# Designing an antibody against an HTH hxlR-type domain-containing protein

The target is an HTH hxlR-type domain-containing protein: MTADQSFLADCRARLAFDLLANTWNAVVIWALRHGPERPGALRERIGGISPKVLTETLRRLEFNGLVDRRAHPGSPPRVDYALTDLGHSLLPAIEAFGTWAFEHGDEVMAAQERASGD

The starting binder is an antibody Fv, with heavy and light variable domains: VH: EVQLVQSGAEVKKPGESLKISCKGSGYTFTDYFIGWVRQMPGKGLEWMGDIEPLESYITYSEKFKVQVTISADKSISTAYLQWSSLKASDTAMYYCARLIVWSKGEPEDALDYWGQGTLVTVSS VL: DIVMTQTPLSLSVTPGQPASISCRSSQSVLRSDGDTYLHWYLQKPGQSPQLLIYKVSNRASGVPDRFSGSGSGTDFTLKISRVEAEDVGVYYCSQDSDSSTTFGQGTKVEIK

A model of the two together, with the target as the first chain:
């Protein structure tokens, strides 16, 4: 299977695109790049994410093997989240995509405005 | 058997404080959010807010944000809805409901189990 | 703030006949994850609401297959293929988008 055919037909390539197509997945992975974080600290750093959507995103990332949920005993018990090795391996792809968006996002928005102006 | 049992009906006067409760049983309380829904007499349902009970992260509807306080005590599997100063316009039925955030590899965000409701009557 | 508008607000049905309830949102309720968290609840007389349909078309546990949900974007429909006496009550749609959580105003279903 060639790299071209891998991207077009392979369910593994589609899975990767589905993971990145969810904006909150990429944002939360990026927010965890420097170490473990509690959900509250993540919410503050990310901004604009509700507790429910953050919980869903963290559970989805855990389900996909990209983060670990870490319970710490105590009263009250505490939970934080950290990237797995697999989660860390996705950071370069997220950064590349973010860099492209930073450099070209205004061009995309301008094209959209021209199209909707007609 | 999942159950949400709410505290009993309340008759109050304007200006009084009130705290009503919702106790969950038959499931791991800290795995689910608890939502609060108001139903004024003869009216429909209004979402007031919800709480993640493990770390007590709360979301309020903008309408209710300054009117009520949502809280939880996970040690007794109980969520609370509280007013510091009741108004006659607070007369309503108040429901708690369990919010299923994640099930079988996907999110749902549905209110799958509801409490029996707490009727709050505020009158002179 | 997304307004959910149900039509009709009241529906009187002969037992065994179909019923259809529309729920329309003031703007798209599609979440950033690509899914739509549009749910349907039934409140029978004197009872708490109960979940019927979640995420547009999924029936909750124990809900008969005469109930079905459909729709996308801003337009959603609950259908009851054959209304039974136990189906009377007020039906509410709800949405849980990235921006808000809101209910429709309700549709009262009665037996004629």
């Amino acid at each position: 299977m060639t790299a071209d055919q891998s991207f077009l037909a392979d369910c593994r390539a589609r899975l990767a695109f589905d993971l990145l197509a969810n904006t909150w997945n990429a944002v939360v992975i990026w927010a965890l790049r420097h170490g473990p974080e509690r959900p509250g600290a993540l919410r503050e750093r990310i901004g604009g994410i509700s507790p429910k959507v953050l919980t869903e995103t963290l559970r989805r990332l855990e389900f996909n093997g990209l983060v670990d949920r870490r319970a710490h005993p105590g009263s009250p018990p505490r939970v934080d989240y950290a990237l797995t090795d697999l989660g860390h391996s996705l950071l370069p792809a997220i950064e590349a995509f973010g860099t492209w968006a930073f450099e070209h996002g205004d061009e995309v928005m301008a094209a959209q405005e021209r199209a909707s102006g007609d | 058997e999942v159950q949400l049992v709410q505290s009993g009906a309340e008759v109050k006067k304007p200006g009084e404080s009130l705290k009503i409760s919702c106790k969950g049983s038959g499931y791991t309380f800290t795995d689910y959010f608890i939502g609060w829904v108001r139903q004024m007499p003869g009216k429909g349902l209004e979402w007031m807010g919800d709480i993640e009970p493990l770390e007590s992260y709360i979301t309020y509807s903008e309408k209710f944000k300054v009117q009520v306080t949502i809280s939880a005590d996970k040690s007794i599997s109980t969520a609370y809805l509280q007013w510091s100063s009741l108004k006659a316009s607070d007369t309503a039925m108040y429901y708690c409901a369990r919010l299923i955030v994640w099930s079988k590899g996907e999110p749902e965000d549905a209110l799958d189990y509801w409490g029996q409701g707490t009727l709050v009557t505020v009158s002179s | 703030d997304i307004v959910m508008t149900q039509t009709p607000l009241s529906l009187s049905v002969t037992p065994g006949q179909p019923a259809s309830i529309s729920c329309r949102s003031s703007q798209s309720v599609l979440r950033s994850d690509g899914d739509t968290y549009l749910h349907w609840y039934l409140q029978k007389p004197g009872q708490s609401p109960q979940l019927l349909i979640y995420k547009v078309s999924n029936r909750a546990s124990g809900v008969p297959d005469r109930f079905s949900g459909s729709g996308s974007g801003t337009d959603f429909t609950l259908k009851i293929s054959r209304v039974e006496a136990e189906d009377v009550g007020v039906y509410y749609c709800s949405q849980d988008s990235d921006s808000s959580t809101t209910f429709g105003q309700g549709t009262k279903v009665e037996i004629k």

The site is largely helical. Target Pro51, Lys52, Val53, Thr55, Glu56, Arg59, Arg60 and Phe63 form its main stretch, a surface rich in positive charge with a glutamate in the middle. Around it lie target Arg38 through Arg43, strand residues Arg69 and Val79, and loop residues including Ser50, Pro76 and Pro77.

Numbering runs sequentially along each chain shown, rather than following an antibody scheme. Binder residues are marked heavy or light, and the antibody's binding loops are called CDRs. All structures and outcomes here are computed, and none has been checked by experiment. Each round makes a substitution in the best design so far and is judged against it.

1. What does heavy D109Y do in CDR-H3? It is expected to enhance affinity greatly. Heavy Asp109 holds a negative charge close to the equally negative target Glu56. Tyrosine instead lies against target Lys52 and Glu56, hydrogen bonding to the lysine's backbone and to the glutamate. Elsewhere, heavy Asp31 gains salt bridges to target Arg59 and Arg69, and heavy Asp50 pairs with target Lys52. Light Arg31 no longer sits close to that lysine's like charge, while light Ser32 and Asp33 lose their respective bonds to target Trp24 and Arg60. Trading repulsion for packing and hydrogen bonds probably drives the gain, and the substitution is carried forward.

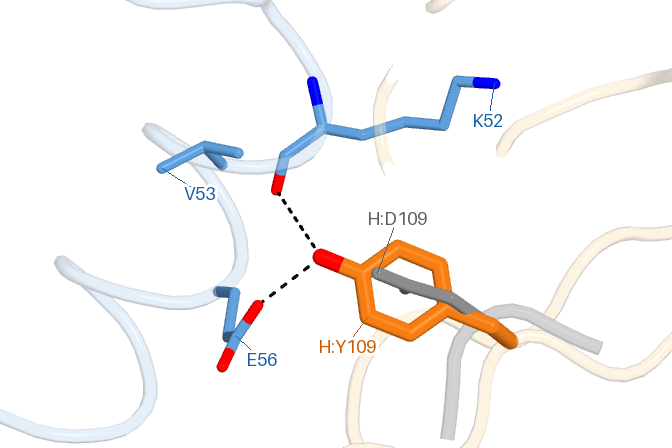
Heavy D109Y, with the old side chain in gray, the new one in orange, and target Lys52, Val53 and Glu56 in blue. Only one of the repeated predictions is pictured each time, with dashes for its possible hydrogen bonds; the description keeps to bonds found in a majority of the models.

2. How does a longer acid, heavy D31E, fare in CDR-H1? Predicted binding is essentially unchanged. Glutamate keeps the backbone hydrogen bond to target Arg59 and the salt bridge to target Arg69, but gives up the salt bridge to Arg59. That pairing may therefore contribute little. Aspartate stays.

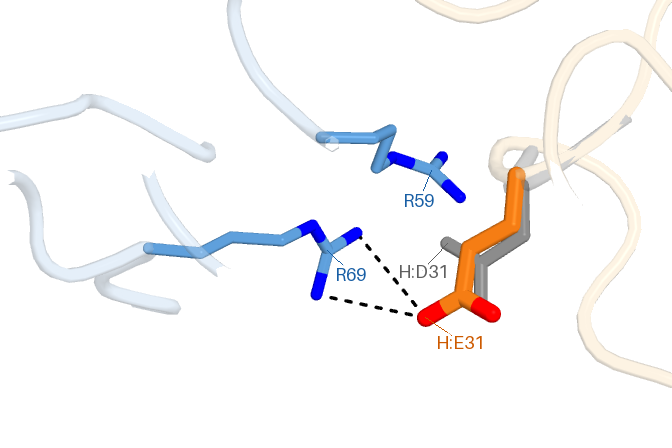
Heavy D31E beside target Arg59 and Arg69.

3. What happens when heavy Y57S shrinks a CDR-H2 side chain? The design comes out ahead in the prediction. Heavy Tyr57 rests on target Gly40, Arg43 and Pro51, whereas serine reaches only Pro51. Meanwhile, heavy Asp50 adds packing to its salt bridge with target Lys52. Removing the ring may let the loop settle more comfortably, though the contacts alone do not establish this. Heavy Ser57 joins heavy Tyr109 in the best design so far.

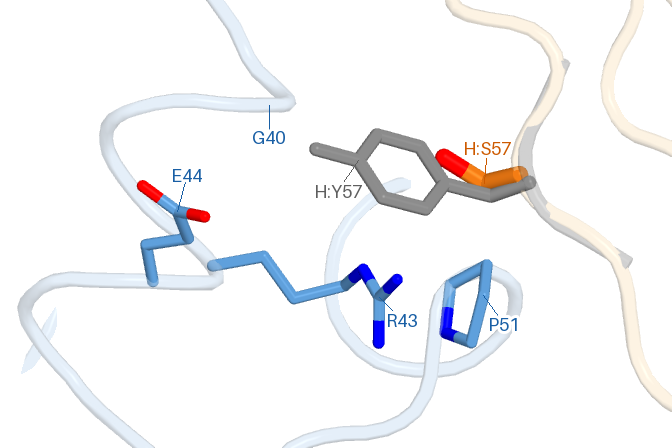
Heavy Y57S with target Gly40, Arg43, Glu44 and Pro51.

4. What comes of adding negative charge to CDR-H1 with heavy T28D? The predicted effect is neutral. Neither threonine nor aspartate makes lasting contact with the target, so the new charge apparently has no partner, even at this arginine-rich site. The substitution is not kept.

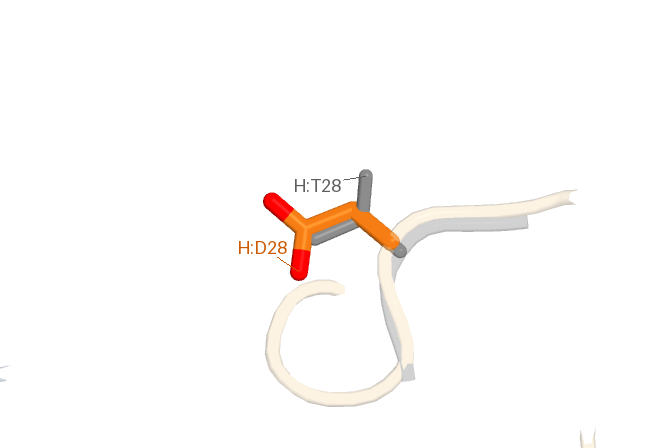
Heavy T28D, with no target residue near enough to draw.

5. How does CDR-H3 respond to heavy G105S? Predicted binding is sharply reduced. Heavy Gly105 only grazes target Phe63, and serine finds no stable contact. Target Lys52 gains packing from heavy Val101 and a salt bridge from light Asp96, so the contacts do not explain the drop. The loop may need a backbone shape that glycine adopts most easily. Glycine remains.

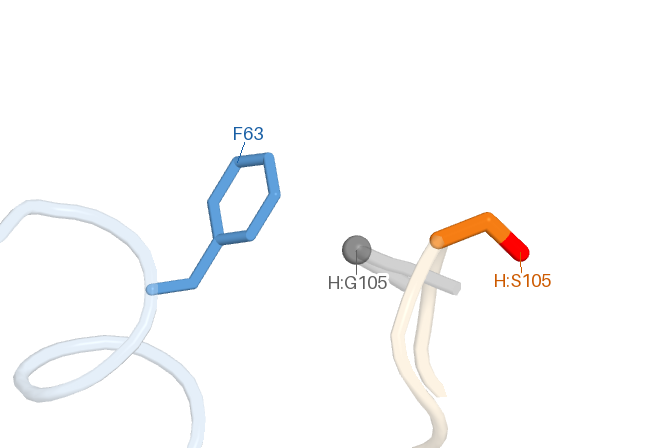
Heavy G105S near target Phe63.

6. What about swapping an acid for its amide in CDR-L1, with light D33N? This is predicted to be harmless, with no clear gain. Light Asp33 sits near the like charge of target Glu56, while asparagine just brushes target Glu56 and Arg60. Heavy Val101 gains contact with target Lys52, but light Arg31 loses its salt bridge to target Glu56. These effects may cancel, and the aspartate is retained.

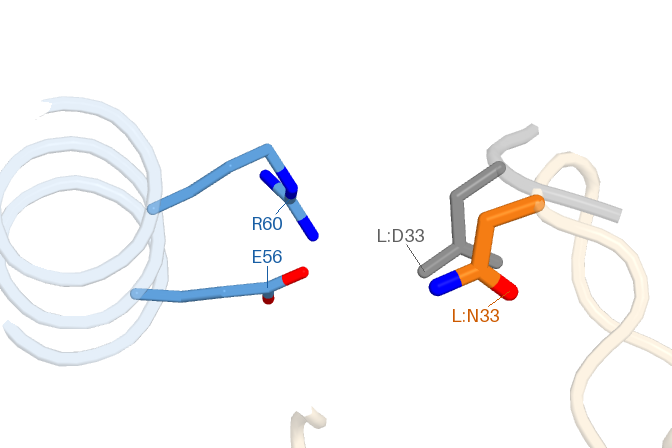
Light D33N alongside target Glu56 and Arg60.

7. How does heavy D31E behave now that heavy Ser57 is in place? It comes out level in the prediction. The salt bridge to target Arg69 survives and gains some packing, while the backbone hydrogen bond to target Arg59 disappears. Framework residue heavy Lys74 also loses its hydrogen bond to the backbone of target Pro77. Either acid seems an adequate partner for target Arg69, and the design stays as it is.

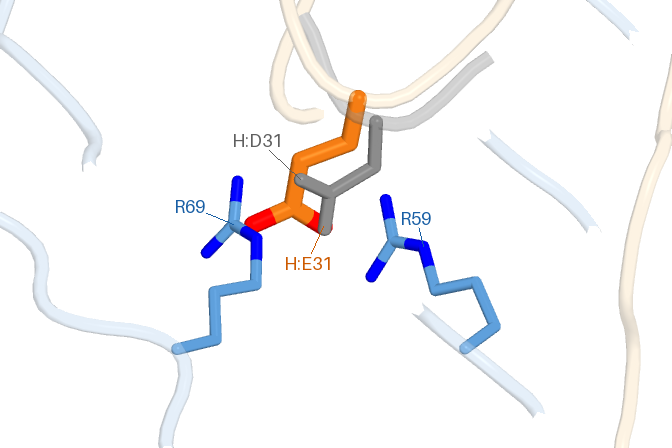
Heavy D31E in this round, with target Arg59 and Arg69.

8. What does exchanging basic residues in CDR-H3, with heavy K104R, do? Affinity is expected to stay about the same. Neither side chain engages the target consistently, so arginine's extra hydrogen bonding capacity presumably goes unused. Lysine is kept.

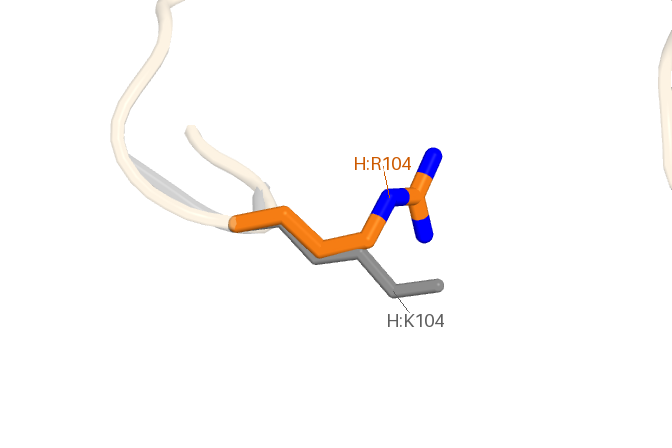
Heavy K104R, with no target residue within drawing distance.

9. What follows when heavy Y109L puts an aliphatic side chain in CDR-H3? The predicted effect is strongly negative. Leucine only skims target Glu56, losing tyrosine's packing and hydrogen bonds at target Lys52 and Glu56. Heavy Trp102 also comes off target Glu56, and heavy Glu55 off target Gly40, although light Asp96 gains a salt bridge to target Lys52. Because leucine is uncharged too, tyrosine's value seems to go beyond removing repulsion, to its reach, ring and hydroxyl. Tyrosine stays.

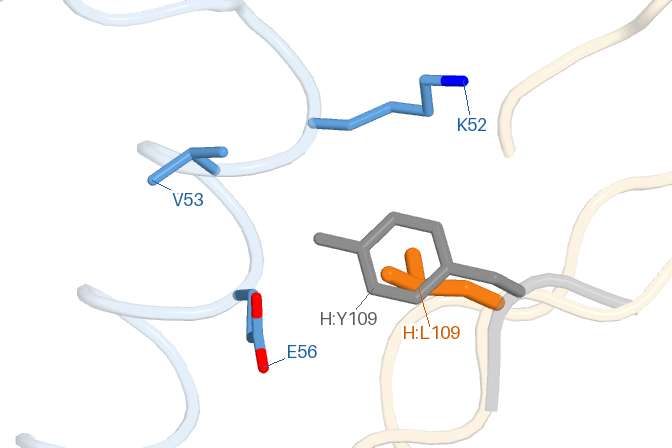
Heavy Y109L with target Lys52, Val53 and Glu56.

10. How does a smaller aromatic, heavy W102Y, perform in CDR-H3? Predicted binding hardly moves. Heavy Trp102 spreads across target Glu56, Arg59, Arg60 and Phe63, and tyrosine covers all but Phe63. This suggests that either ring can lie along the charged side chains and that reaching the phenylalanine is optional. Tryptophan remains.

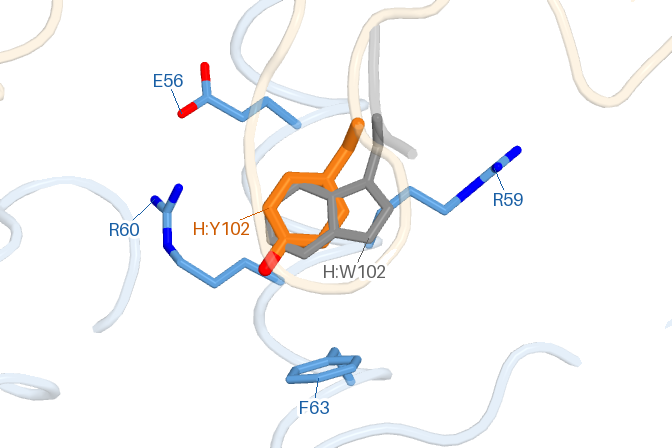
Heavy W102Y against target Glu56, Arg59, Arg60 and Phe63.

11. What is the effect of heavy L99S, at the start of CDR-H3? The design comes out far behind in the prediction. Heavy Leu99 presses against target Lys52, a contact serine cannot maintain. Heavy Asp50 also stops packing against that lysine, and heavy Lys74 loses its bond to target Pro77, while light Asp96 gains a salt bridge to the lysine. Lysine has a long hydrocarbon stem beneath its charge, which leucine probably helps to bury. The substitution is dropped.

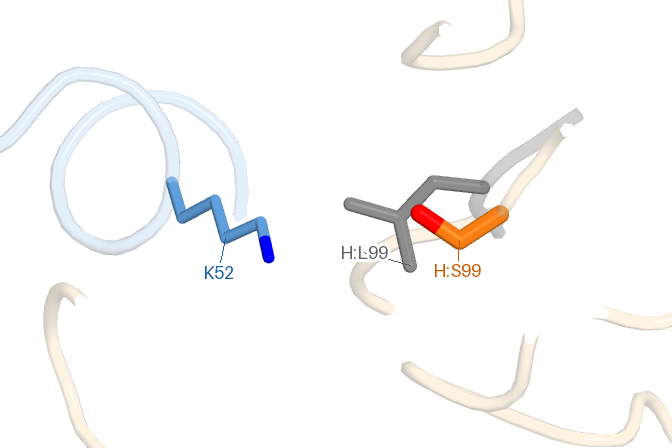
Heavy L99S next to target Lys52.

12. What if heavy D50Y replaces a CDR-H2 acid with a ring? It is predicted to be very harmful. Heavy Asp50 both lies against target Lys52 and pairs with its charge, whereas tyrosine makes only glancing contact. The lysine picks up a salt bridge from light Asp96 and a hydrogen bond from the backbone of light Ser97, but these apparently cannot replace a well-placed acid on the heavy chain. Aspartate is retained.

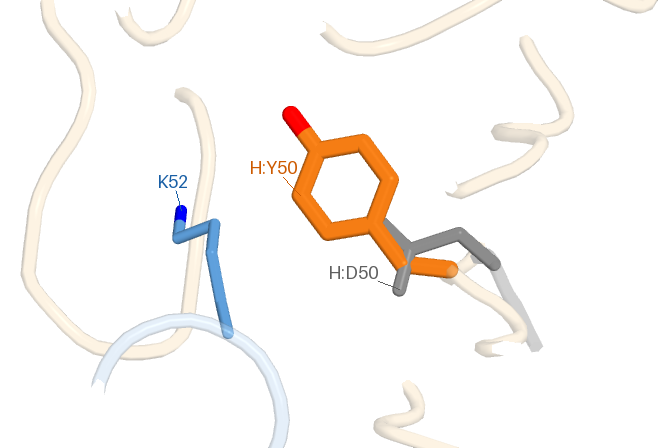
Heavy D50Y beside target Lys52.

13. How does CDR-H1 take a proline, with heavy F33P? This is expected to reduce affinity greatly. Heavy Phe33 covers target Pro51, Lys52 and Thr55. The proline variant cannot be placed reliably on the target, so its contacts are unknown. Losing the aromatic surface and constraining the backbone are both plausible causes. Phenylalanine stays.

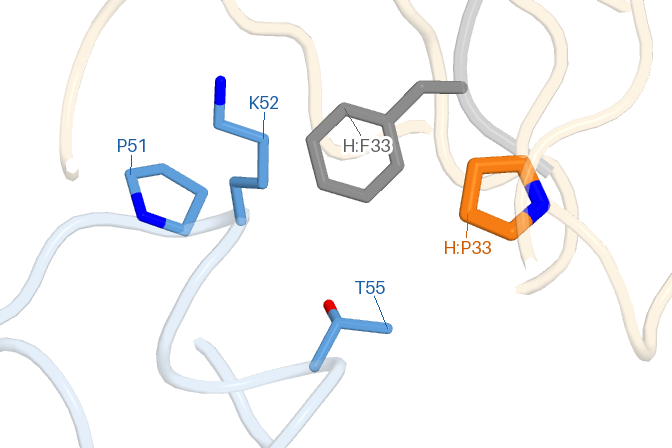
Heavy F33P with target Pro51, Lys52 and Thr55.

14. What does removing a CDR-L3 charge with light D98N change? Very little, as far as predicted binding goes. Asparagine still rests against target Val53, although the hydrogen bond from this position's backbone to target Ser50 is lost. Neither that bond nor the charge appears essential. The substitution is not carried forward.

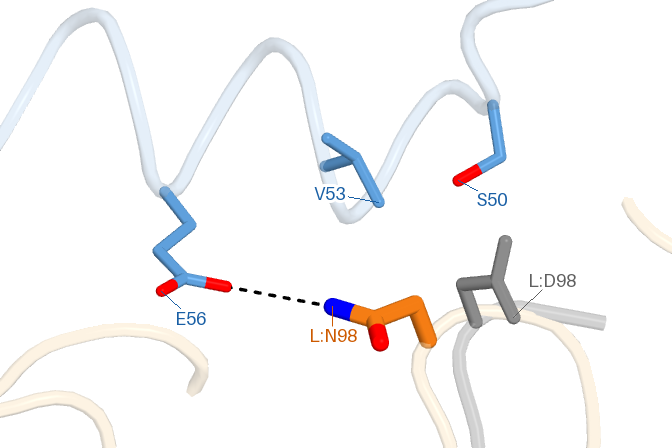
Light D98N near target Ser50, Val53 and Glu56.

15. How does an acid fare in CDR-H3, with heavy G105D? It comes out well behind in the prediction. Glycine's faint contact with target Phe63 goes, aspartate finds no steady partner, and heavy Pro107 leaves target Glu56. Heavy Lys104 now meets target Phe63, heavy Glu55 trades packing at target Gly40 for a hydrogen bond to its backbone, and light Asp96 pairs with target Lys52. Since neutral serine also does badly, the likelier problem is losing glycine's small size or flexibility. Glycine is kept.

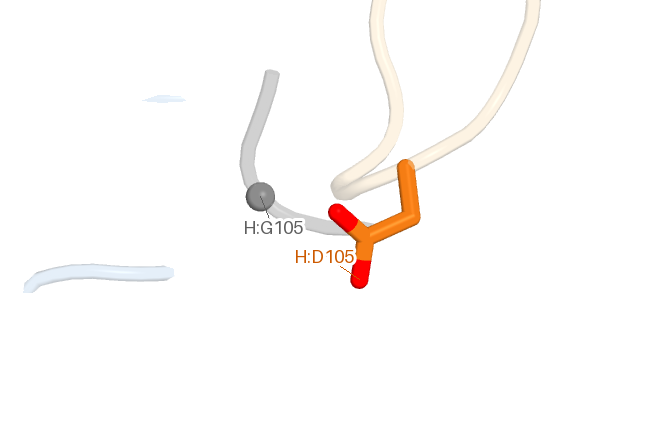
Heavy G105D, with the old binder laid onto the new pose and no target residue close enough to draw.

16. What happens when light S100W adds bulk to CDR-L3? The predicted effect is negligible. Tryptophan, like serine, scarcely reaches target Lys52, and light Arg31 ends up near the like charge of target Arg60. There seems to be room for the ring but little target surface for it to cover. Serine remains.

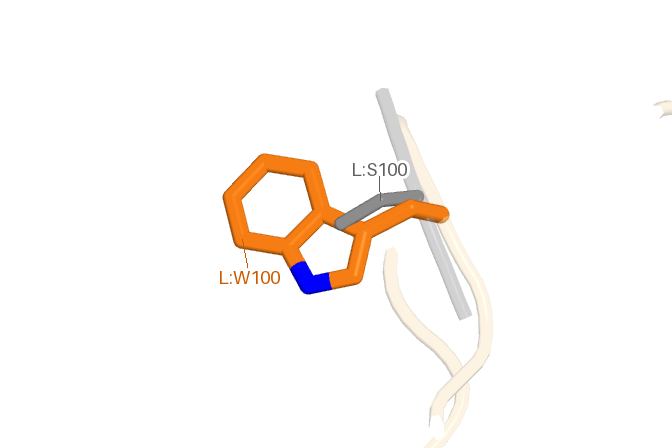
Light S100W, with no target residue near enough to show.

17. What does heavy T59D bring to CDR-H2? Predicted binding is about the same. Threonine lightly touches target Pro51 and Lys52, while aspartate sits against both and forms a salt bridge with the lysine. The added contacts do not explain the flat result, though a lysine already paired with heavy Asp50 may gain little from another acid. Threonine stays.

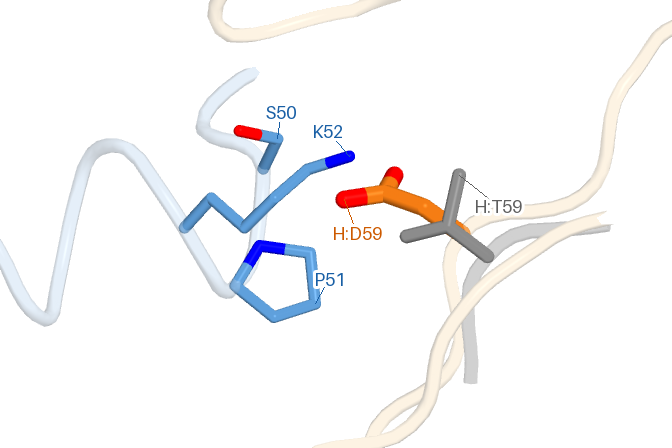
Heavy T59D with target Ser50, Pro51 and Lys52.

The best design overall is the one from round 3, carrying heavy D109Y and heavy Y57S: VH: EVQLVQSGAEVKKPGESLKISCKGSGYTFTDYFIGWVRQMPGKGLEWMGDIEPLESSITYSEKFKVQVTISADKSISTAYLQWSSLKASDTAMYYCARLIVWSKGEPEYALDYWGQGTLVTVSS VL: DIVMTQTPLSLSVTPGQPASISCRSSQSVLRSDGDTYLHWYLQKPGQSPQLLIYKVSNRASGVPDRFSGSGSGTDFTLKISRVEAEDVGVYYCSQDSDSSTTFGQGTKVEIK

Its predicted binding is greatly improved over the start, and its interface is modelled with moderate confidence.

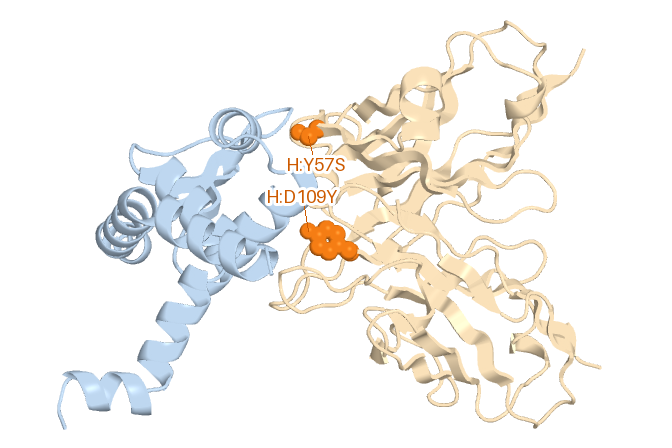
The whole final complex, with the target in pale blue, the binder in pale orange, and the side chains from heavy D109Y and Y57S as orange spheres.

So what does this target want from a binder? The predictions favor a close fit around target Lys52 and Glu56, built mainly by the heavy chain. That means tyrosine at heavy 109 for packing and hydrogen bonds, an acid at heavy 50 for the lysine's charge, and hydrophobic support from heavy Leu99 and Phe33. They also favor glycine at heavy 105 and a small serine over tyrosine at heavy 57. There is more freedom at heavy 31, where either acid pairs with target Arg69, and at heavy 102, where tryptophan or tyrosine covers target Arg59 and Arg60.

The predictions argue against aspartate or leucine at heavy 109, serine at heavy 99, tyrosine at heavy 50, proline at heavy 33, and serine or aspartate at heavy 105. The substitutions tried on the light chain, and at heavy 28, 59 and 104, offer no clear predicted gain. Nor is a new salt bridge enough on its own: light Asp96 pairs with target Lys52 in several of the designs predicted to bind much less well.